Target, the putative pre-16S rRNA nuclease of Aeromonas hydrophila subsp. hydrophila: MSSRSIMGFDYGTKSIGVAIGQELTGTAQPLRAIKANDGIPNWDDIDKLLKEWQPDLLVVGLPLNMDGTEQEITVRARKFGNRLHGRFGKQVEFKDERLTTTDARARLFERGGYRALEKGSVDGVSAQLILEAWMEEQYG

Starting antibody Fv, with each chain numbered sequentially: VH: QVQLQQWGAGLLKPSETLSLTCAVYGGSFSSHVWSWIRQPPGKGLEWIGEILNGRRINYNPSLKSRVTMSVDTSKNQFSLKVSSVTAADTAVYFCARFLRSLRTLDVWGKGTTVTVSS VL: QSVLTQPPSASGTPGQRVSISCSGSSSNIGLGFVWWYQQLPGTAPKLLIFENNKRPSGVPDRFSGSKSGTSASLAISGLRSEDEADYYCAALDLKKNLTVFGTGTKVTVL

In silico complex, binder last:
């Protein structure tokens, strides 16, 4: 089977983090964040990213409670993923985020210390971590 | 440490099929990405493609129609075939490992010189 | 068609500093990591720098890498005669889904 290009999303009500990855090499890089108004993005901005990067698969993080139960943001993230599929016809998969924010903070600390732990920087890396975790589950 | 040994026919006529094999020693085979790169005489490096565990393959689009890569996991070997060769395929061919944790080609074979006669 | 552009040659005398530029695009160098390879005559490339500026074990600290925007640079300080080689940058292009190499720079030690 051919190697896939994968786009990851870290859903939030104020911003949605975006990353791009290559399945075969397990490489993911943050692209940018897309603004959201009460969880609603400018769908034209997403369309532009999808046309530019032409990913074969979309991965959306699911921000579950630590006990695995859903919360309001989890429901909204799932709806966002369903809208990606409905609007653009792309295959969407979901990835459990429960440890991702902790890992993002650890990675930013390793890269740049305390300044890299600013709120925006952590959110920008979370989509990358979602993709890396998803790819690691597939290929170890 | 991981070592790569490579072999194959070095002299071909136009229209023949180039066939090279690379054997992996001293490390895990199935968890790594295996690559082929070539270098024409006096020129730079050209990436040919990569394969992960026989399941996922990525080829250079300029070569894709003529290239086939495969693995033999029982022998820890991976192979390259290039069909319908011409003089433009004359090069030193390297096998290499793409190490996913460092995201780079970290171990290289010594190279096999392939000459396509005119 | 994606290649990374390097000067074809660079030179210096023993003890000097030589720098090699590598120019790419937003989908390769601008987005991700750069590697550097040293290729001595008649040999396979050897990994010199990974993740923009990190050295594998056994590579002397007189080799250093940096990246800014869509460009990268390799510097060789304290140039030695054994540094006479070809040097290649490389990167993953995440839009084209392939590995791209630089055009190569021949370093000559005068």
């Amino acid at each position: 089977m051919s190697s896939r290009s994968i786009m990851g999303f870290d859903y939030g009500t104020k911003s949605i983090g975006v990353a791009i990855g290559q399945e075969l090499t397990g490489t993911a890089q943050p692209l940018r964040a897309i603004k959201a108004n009460d969880g609603i993005p400018n769908w034209d901005d997403i369309d532009k990213l999808l046309k530019e990067w032409q990913p074969d698969l979309l991965v959306v993080g699911l921000p579950l409670n630590m006990d695995g139960t859903e919360q309001e943001i989890t429901v909204r993230a799932r709806k966002f993923g369903n809208r990606l599929h409905g609007r653009f016809g792309k295959q969407v998969e979901f990835k459990d985020e429960r440890l991702t924010t902790t890992d993002a903070r650890a990675r930013l600390f390793e890269r740049g210390g305390y300044r890299a732990l600013e709120k925006g920087s952590v959110d920008g890396v979370s989509a990358q971590l979602i993709l890396e975790a998803w790819m690691e589950e597939q290929y170890g | 440490q991981v070592q790569l040994q490579q072999w194959g026919a070095g002299l071909l006529k136009p229209s023949e099929t180039l066939s090279l094999t690379c054997a992996v020693y001293g490390g895990s085979f199935s968890s790594h990405v295996w690559s082929w790169i070539r270098q024409p005489p006096g020129k730079g490096l050209e990436w040919i493609g990569e394969i992960l565990n026989g399941r996922r393959i990525n080829y250079n689009p300029s070569l894709k129609s003529r290239v086939t890569m495969s693995v033999d996991t029982s022998k820890n070997q991976f192979s390259l075939k290039v069909s319908s060769v011409t003089a433009a395929d004359t090069a030193v061919y390297f096998c290499a490992r793409f190490l996913r944790s460092l995201r780079t080609l970290d171990v290289w074979g010594k190279g096999t010189t392939v000459t396509v006669s005119s | 068609q994606s290649v990374l552009t390097q000067p074809p040659s660079a030179s210096g005398t023993p003890g000097q500093r030589v720098s090699i530029s590598c120019s790419g695009s937003s989908s390769n160098i601008g987005l991700g990591f750069v590697w550097w390879y040293q290729q001595l005559p008649g040999t396979a490339p050897k990994l010199l720098i990974f993740e923009n500026n990190k050295r594998p074990s056994g590579v002397p600290d007189r080799f250093s890498g940096s990246k800014s925007g869509t460009s990268a640079s390799l510097a060789i300080s304290g140039l030695r005669s054994e540094d006479e080689a070809d040097y290649y940058c490389a990167a993953l292009d995440l839009k084209k889904n392939l590995t791209v190499f630089g055009t190569g720079t021949k370093v000559t030690v005068l």

All structures here are predicted, and every binding outcome is computed from them rather than measured.

## Trial 1: VH 56

The replacement is R to F at position 56 of VH, in CDR-H2. The arginine lies against target M1, E23, L24 and Y139, forms a salt bridge with E23, hydrogen-bonds to Y139 and the S2 backbone, and sits near positively charged R4.

The change is predicted to be neutral, so the starting design remains the template. Phenylalanine keeps contact with target M1, L24 and Y139. Relief of charge repulsion may offset the lost polar bonds.

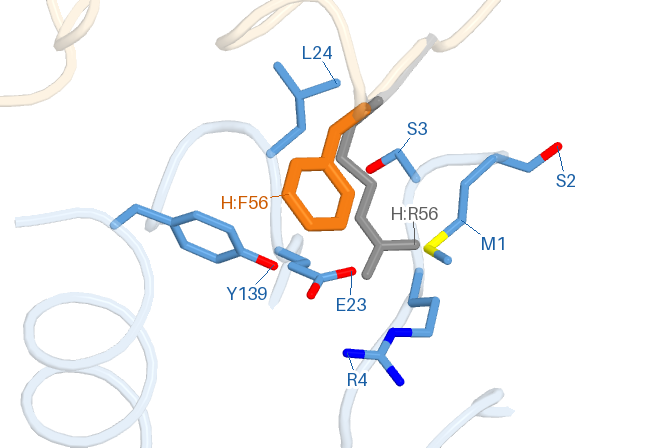
VH R to F at position 56, with the old side chain gray, the new one orange, and target residues, including M1, E23, L24 and Y139, blue. Only one of the repeated predictions is pictured each time, with dashes for its possible hydrogen bonds; the discussion ignores those that don't recur across predictions.

## Trial 2: VH 52 and VL 95

This trial pairs L to M at VH position 52 (CDR-H2) with K to F at VL position 95 (CDR-L3). The leucine touches target L24 and Y139, while the lysine rests on target W53 and forms a salt bridge with E52.

Predicted affinity falls, and both are discarded. Methionine reaches only target L24, and phenylalanine keeps the lysine's neighbours without the charge pairing. VH R56 also loses its bridge to target E23. Any of these losses could contribute.

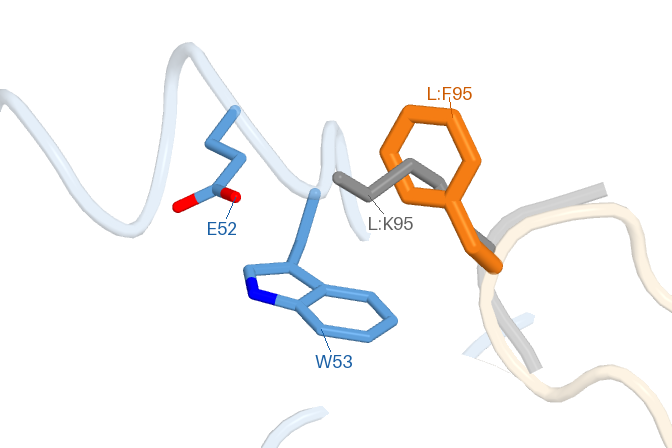
VL K to F at position 95, beside target E52 and W53.

## Trial 3: VH 101 and VL 94

The replacements are S to K at VH position 101 (CDR-H3) and L to F at VL position 94 (CDR-L3). The serine has no consistent partner, and the leucine touches target I20 and Q29.

Predicted affinity rises, and this design becomes the template. VL F94 keeps those contacts and extends to target G21, Q22, T27 and W53, while VH K101 stays unengaged. A broad ring covering the target's strands is a plausible contributor, but neither replacement is tested alone.

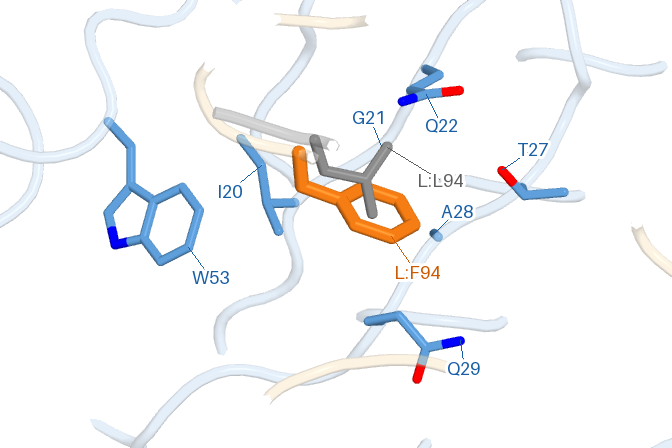
VL L to F at position 94, among target I20, Q22, T27, Q29 and W53.

## Trial 4: VH 100 and 103

CDR-H3 takes R to V at position 100 and R to T at position 103. VH R100 rests on target T25. VH R103 touches target T27 and pairs with E132, close to the like charge of R111.

The predicted loss is large, and the template stands. Valine only grazes the target, and threonine hydrogen-bonds to target R111 but gives up T27 and E132. The shorter side chains probably leave the surface around target T25 poorly covered.

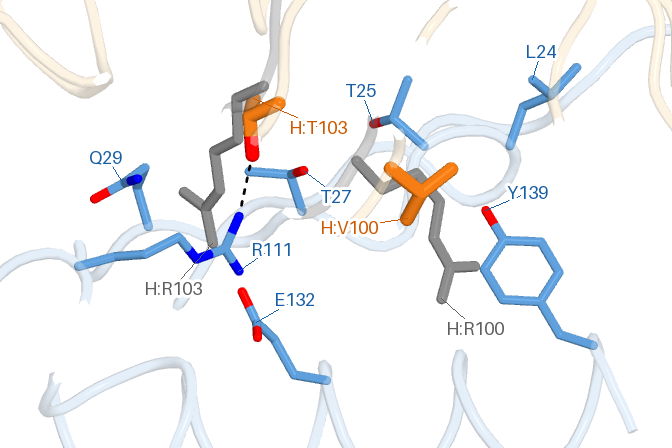
VH R to V at position 100 and R to T at position 103, with target T25, T27, R111 and E132.

## Trial 5: VH 55 and VL 95

R to I at VH position 55 (CDR-H2) accompanies K to H at VL position 95. The arginine bonds backbone to backbone with target M1, and the lysine meets target E52 and W53.

Predicted affinity holds level, and neither is kept. Isoleucine preserves the backbone bond, which needs no particular side chain. Histidine keeps both neighbours and hydrogen-bonds to the target E52 backbone, perhaps making up for the salt bridge.

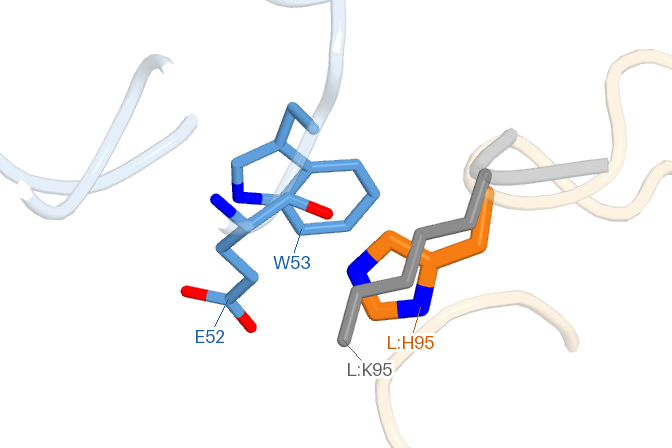
VL K to H at position 95, beside target E52 and W53.

## Trial 6: VH 103 and VL 94

Here R to P at VH position 103 comes with F to L at VL position 94. The arginine engages target T27 and E132, and the phenylalanine covers the patch around target I20.

The pair is predicted to be neutral, leaving the template unchanged. Proline retains target T27, and leucine retreats to I20 and Q29. New hydrogen bonds from VH R100 and K101 to the target backbone may compensate, or the ring may matter less than its contacts suggest.

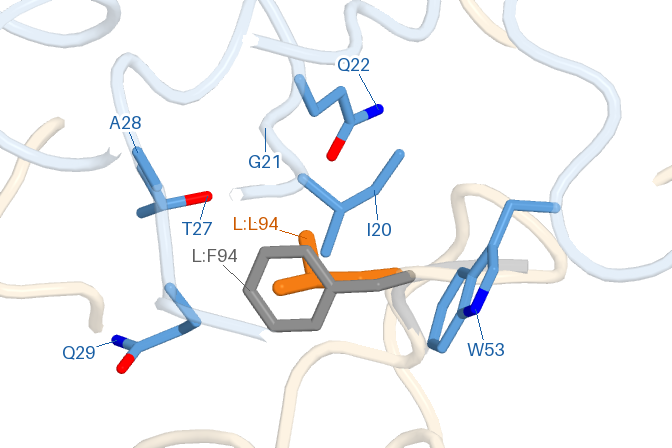
VL F to L at position 94, among target I20, Q22, Q29 and W53.

## Trial 7: VH 52 and 98

VH receives L to W at position 52 and F to H at position 98 (CDR-H3). The leucine lies against target L24 and Y139, and the phenylalanine against target T25.

Predicted affinity falls sharply, so both are dropped. Tryptophan touches only target Y139, histidine scarcely reaches T25, and VH V33 parts from target L24. Extra bulk at one site and extra polarity at the other may loosen this nonpolar packing.

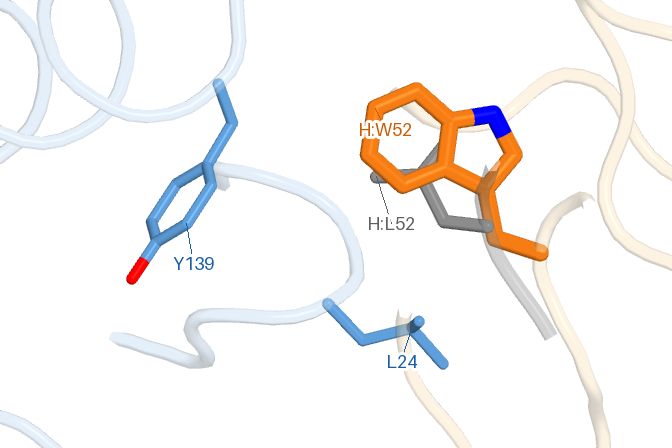
VH L to W at position 52, with target L24 and Y139.

## Trial 8: VH 57 and 103

The VH replacements are I to T at position 57 (CDR-H2) and R to G at position 103. The isoleucine's main chain bonds to that of target M1 and S3, and the arginine contacts target T27 and E132.

There is no clear predicted gain or loss, and the template stays. Threonine keeps the main-chain bonds, while glycine makes no lasting contact. The bridge to target E132 looks dispensable, possibly because repulsion from nearby R111 offsets it.

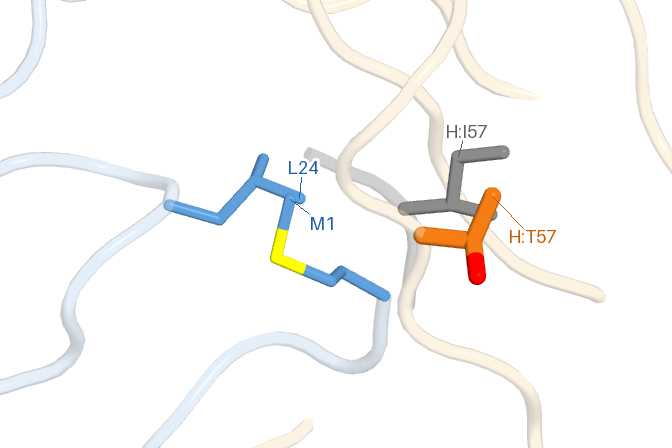
VH I to T at position 57, with target M1 and L24.

## Trial 9: VH 98 and 100

This trial combines F to S at position 98 with R to F at position 100, both in VH. Each original side chain rests on target T25.

The combination is predicted to be strongly deleterious and is set aside. The antibody has no reliable placement, so its new contacts cannot be interpreted. Disturbing both partners of target T25 may remove an anchor.

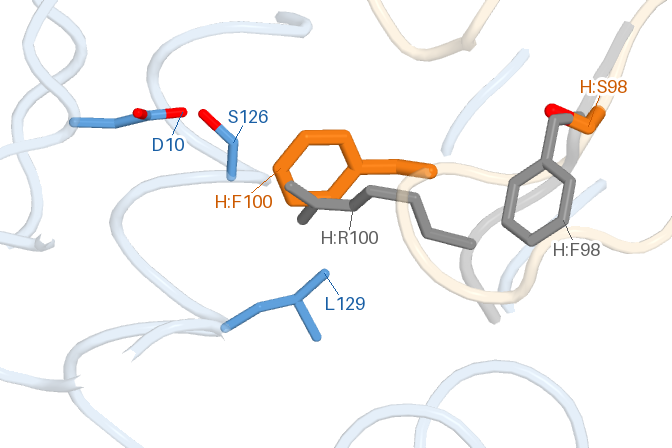
VH F to S at position 98 and R to F at position 100, with the old binder overlaid on the new pose near target D10, S126 and L129.

## Trial 10: VL 32 and 97

VL takes G to S at position 32 (CDR-L1) and N to L at position 97 (CDR-L3). The glycine brushes target Q29, and the asparagine lightly touches target S3, R4, S5 and Q22.

A predicted loss follows, and neither is retained. Serine finds no stable partner, while leucine settles against target S5 and Q22. These contacts do not explain the loss.

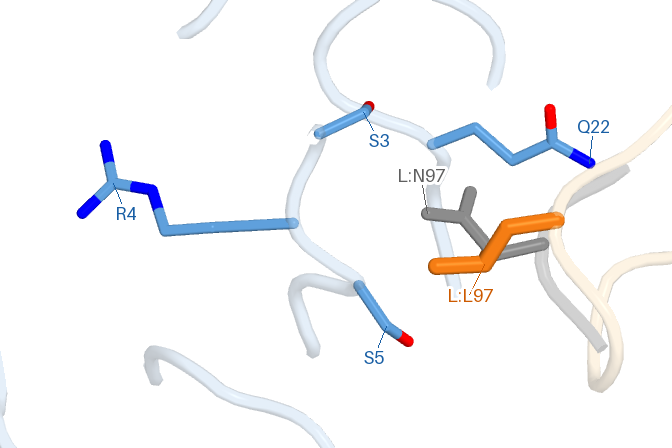
VL N to L at position 97, near target S3, R4, S5 and Q22.

## Trial 11: VH 103 and VL 51

R to D at VH position 103 joins E to G at VL position 51 (CDR-L2). The arginine touches target T27 and bridges to E132, and the glutamate just reaches target R111.

Predicted affinity falls, so the template is kept. Aspartate hydrogen-bonds to target T27 and forms a salt bridge with R111, while glycine is out of contact. The new bonds leave the result unexplained, though placing an acid near target E132 or removing VL E51 could carry a cost.

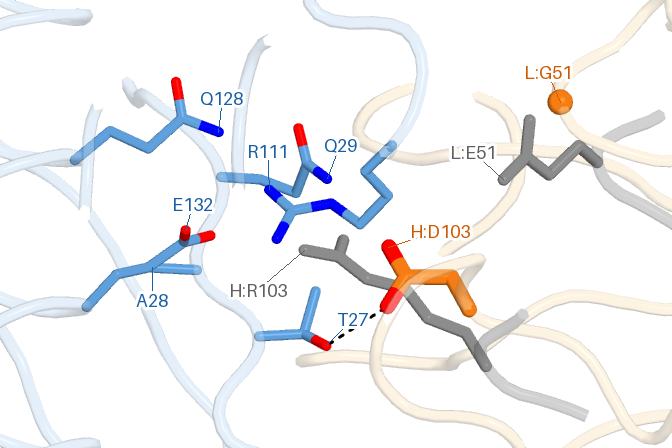
VH R to D at position 103 and VL E to G at position 51, with target T27, R111 and E132.

## Trial 12: VL 31

The replacement is L to V at VL position 31, in CDR-L1, where leucine touches target Q29, L31 and W53.

A slight predicted gain brings valine into the template. It contacts only target W53, and VL N97 gains a hydrogen bond to the target S3 backbone. The smaller side chain may let the neighbouring loops seat a little better.

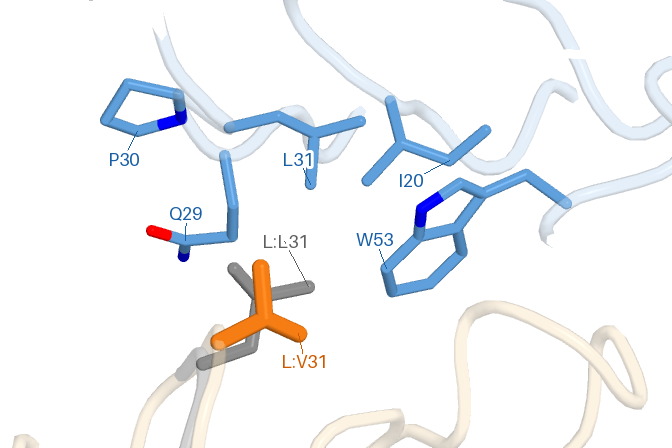
VL L to V at position 31, with target Q29, L31 and W53.

## Trial 13: VH 55 and 56

CDR-H2 receives R to E at position 55 and R to L at position 56. VH R55 only skims target M1. VH R56 lies on target M1, L24 and Y139, makes polar bonds to S2, E23 and Y139, and sits near R4.

The pair is predicted to be beneficial, and both enter the template. Glutamate bonds backbone to backbone with target M1, and leucine fits against E23, L24 and Y139. Less positive charge near target R4, with nonpolar packing preserved, may help. Removing VH R56 is neutral in trial 1, however, so the glutamate or leucine's shape probably matters too.

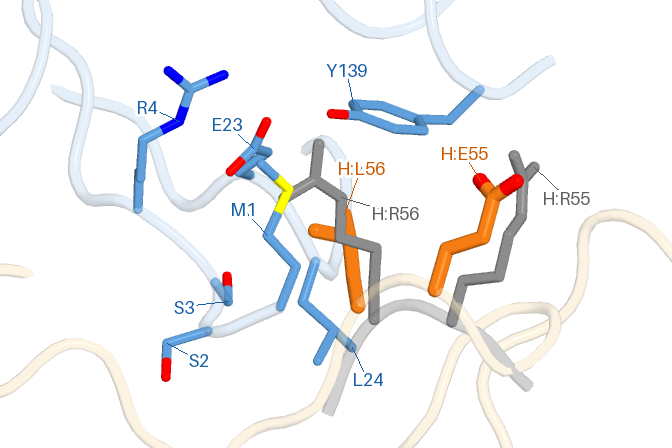
VH R to E at position 55 and R to L at position 56, with target M1, R4, E23, L24 and Y139.

## Trial 14: VL 92

The replacement is L to Y at VL position 92, in CDR-L3, where leucine sits against target Q22 and T27.

It is predicted to be deleterious, and leucine stays. Tyrosine hydrogen-bonds to target Q22 and touches T25 but leaves T27. VL D93 loses its backbone bond to target Q22, and VL F33 loses target Q29, suggesting that the larger ring displaces its neighbours.

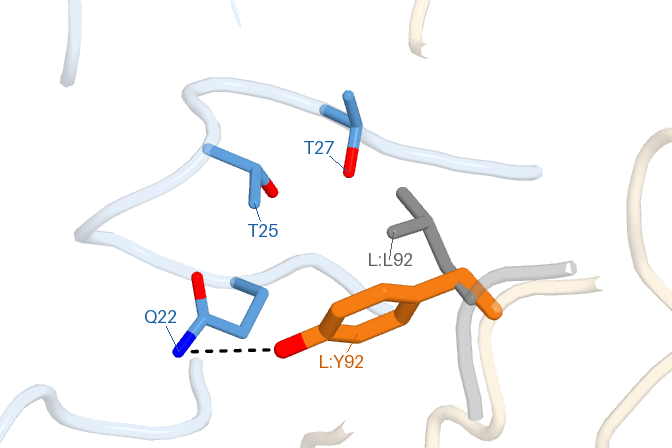
VL L to Y at position 92, with target Q22, T25 and T27.

## The resulting design

The best design comes from trial 13 and carries VH E55, L56 and K101 with VL V31 and F94. Its predicted affinity is far above that of the start, and its interface is confidently modelled.

Final sequence: VH: QVQLQQWGAGLLKPSETLSLTCAVYGGSFSSHVWSWIRQPPGKGLEWIGEILNGELINYNPSLKSRVTMSVDTSKNQFSLKVSSVTAADTAVYFCARFLRKLRTLDVWGKGTTVTVSS VL: QSVLTQPPSASGTPGQRVSISCSGSSSNIGVGFVWWYQQLPGTAPKLLIFENNKRPSGVPDRFSGSKSGTSASLAISGLRSEDEADYYCAALDFKKNLTVFGTGTKVTVL

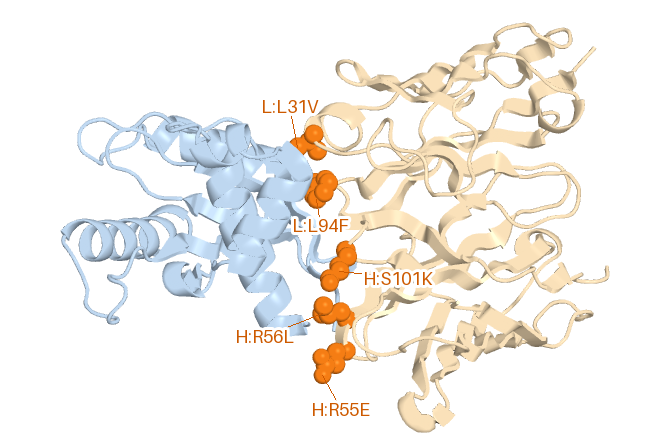
The whole final complex, with the target pale blue, the binder pale orange, and side chains that differ from the start as orange spheres.

The predictions favor close packing around target L24, T25 and Y139, with leucines at VH 52 and 56, phenylalanine at VH 98 and the long arginine at VH 100. Every large predicted loss involves VH 98 or 100, though always in a paired replacement. VH 55 and 57 hold the target's N-terminus through backbone bonds and tolerate other side chains, and less positive charge across VH 55 and 56 appears helpful. VH 103 does not seem to need its salt bridge.

Over the target's strands and W53, the predictions favor compact aliphatic residues at VL 31 and 92. Phenylalanine at VL 94 gives broad coverage, although its own benefit is uncertain, and VL 95 appears to suit a side chain that can bond to target E52. They argue against tyrosine at VL 92 and, less certainly, against methionine or tryptophan at VH 52, aspartate at VH 103, and serine at VL 32 together with leucine at VL 97.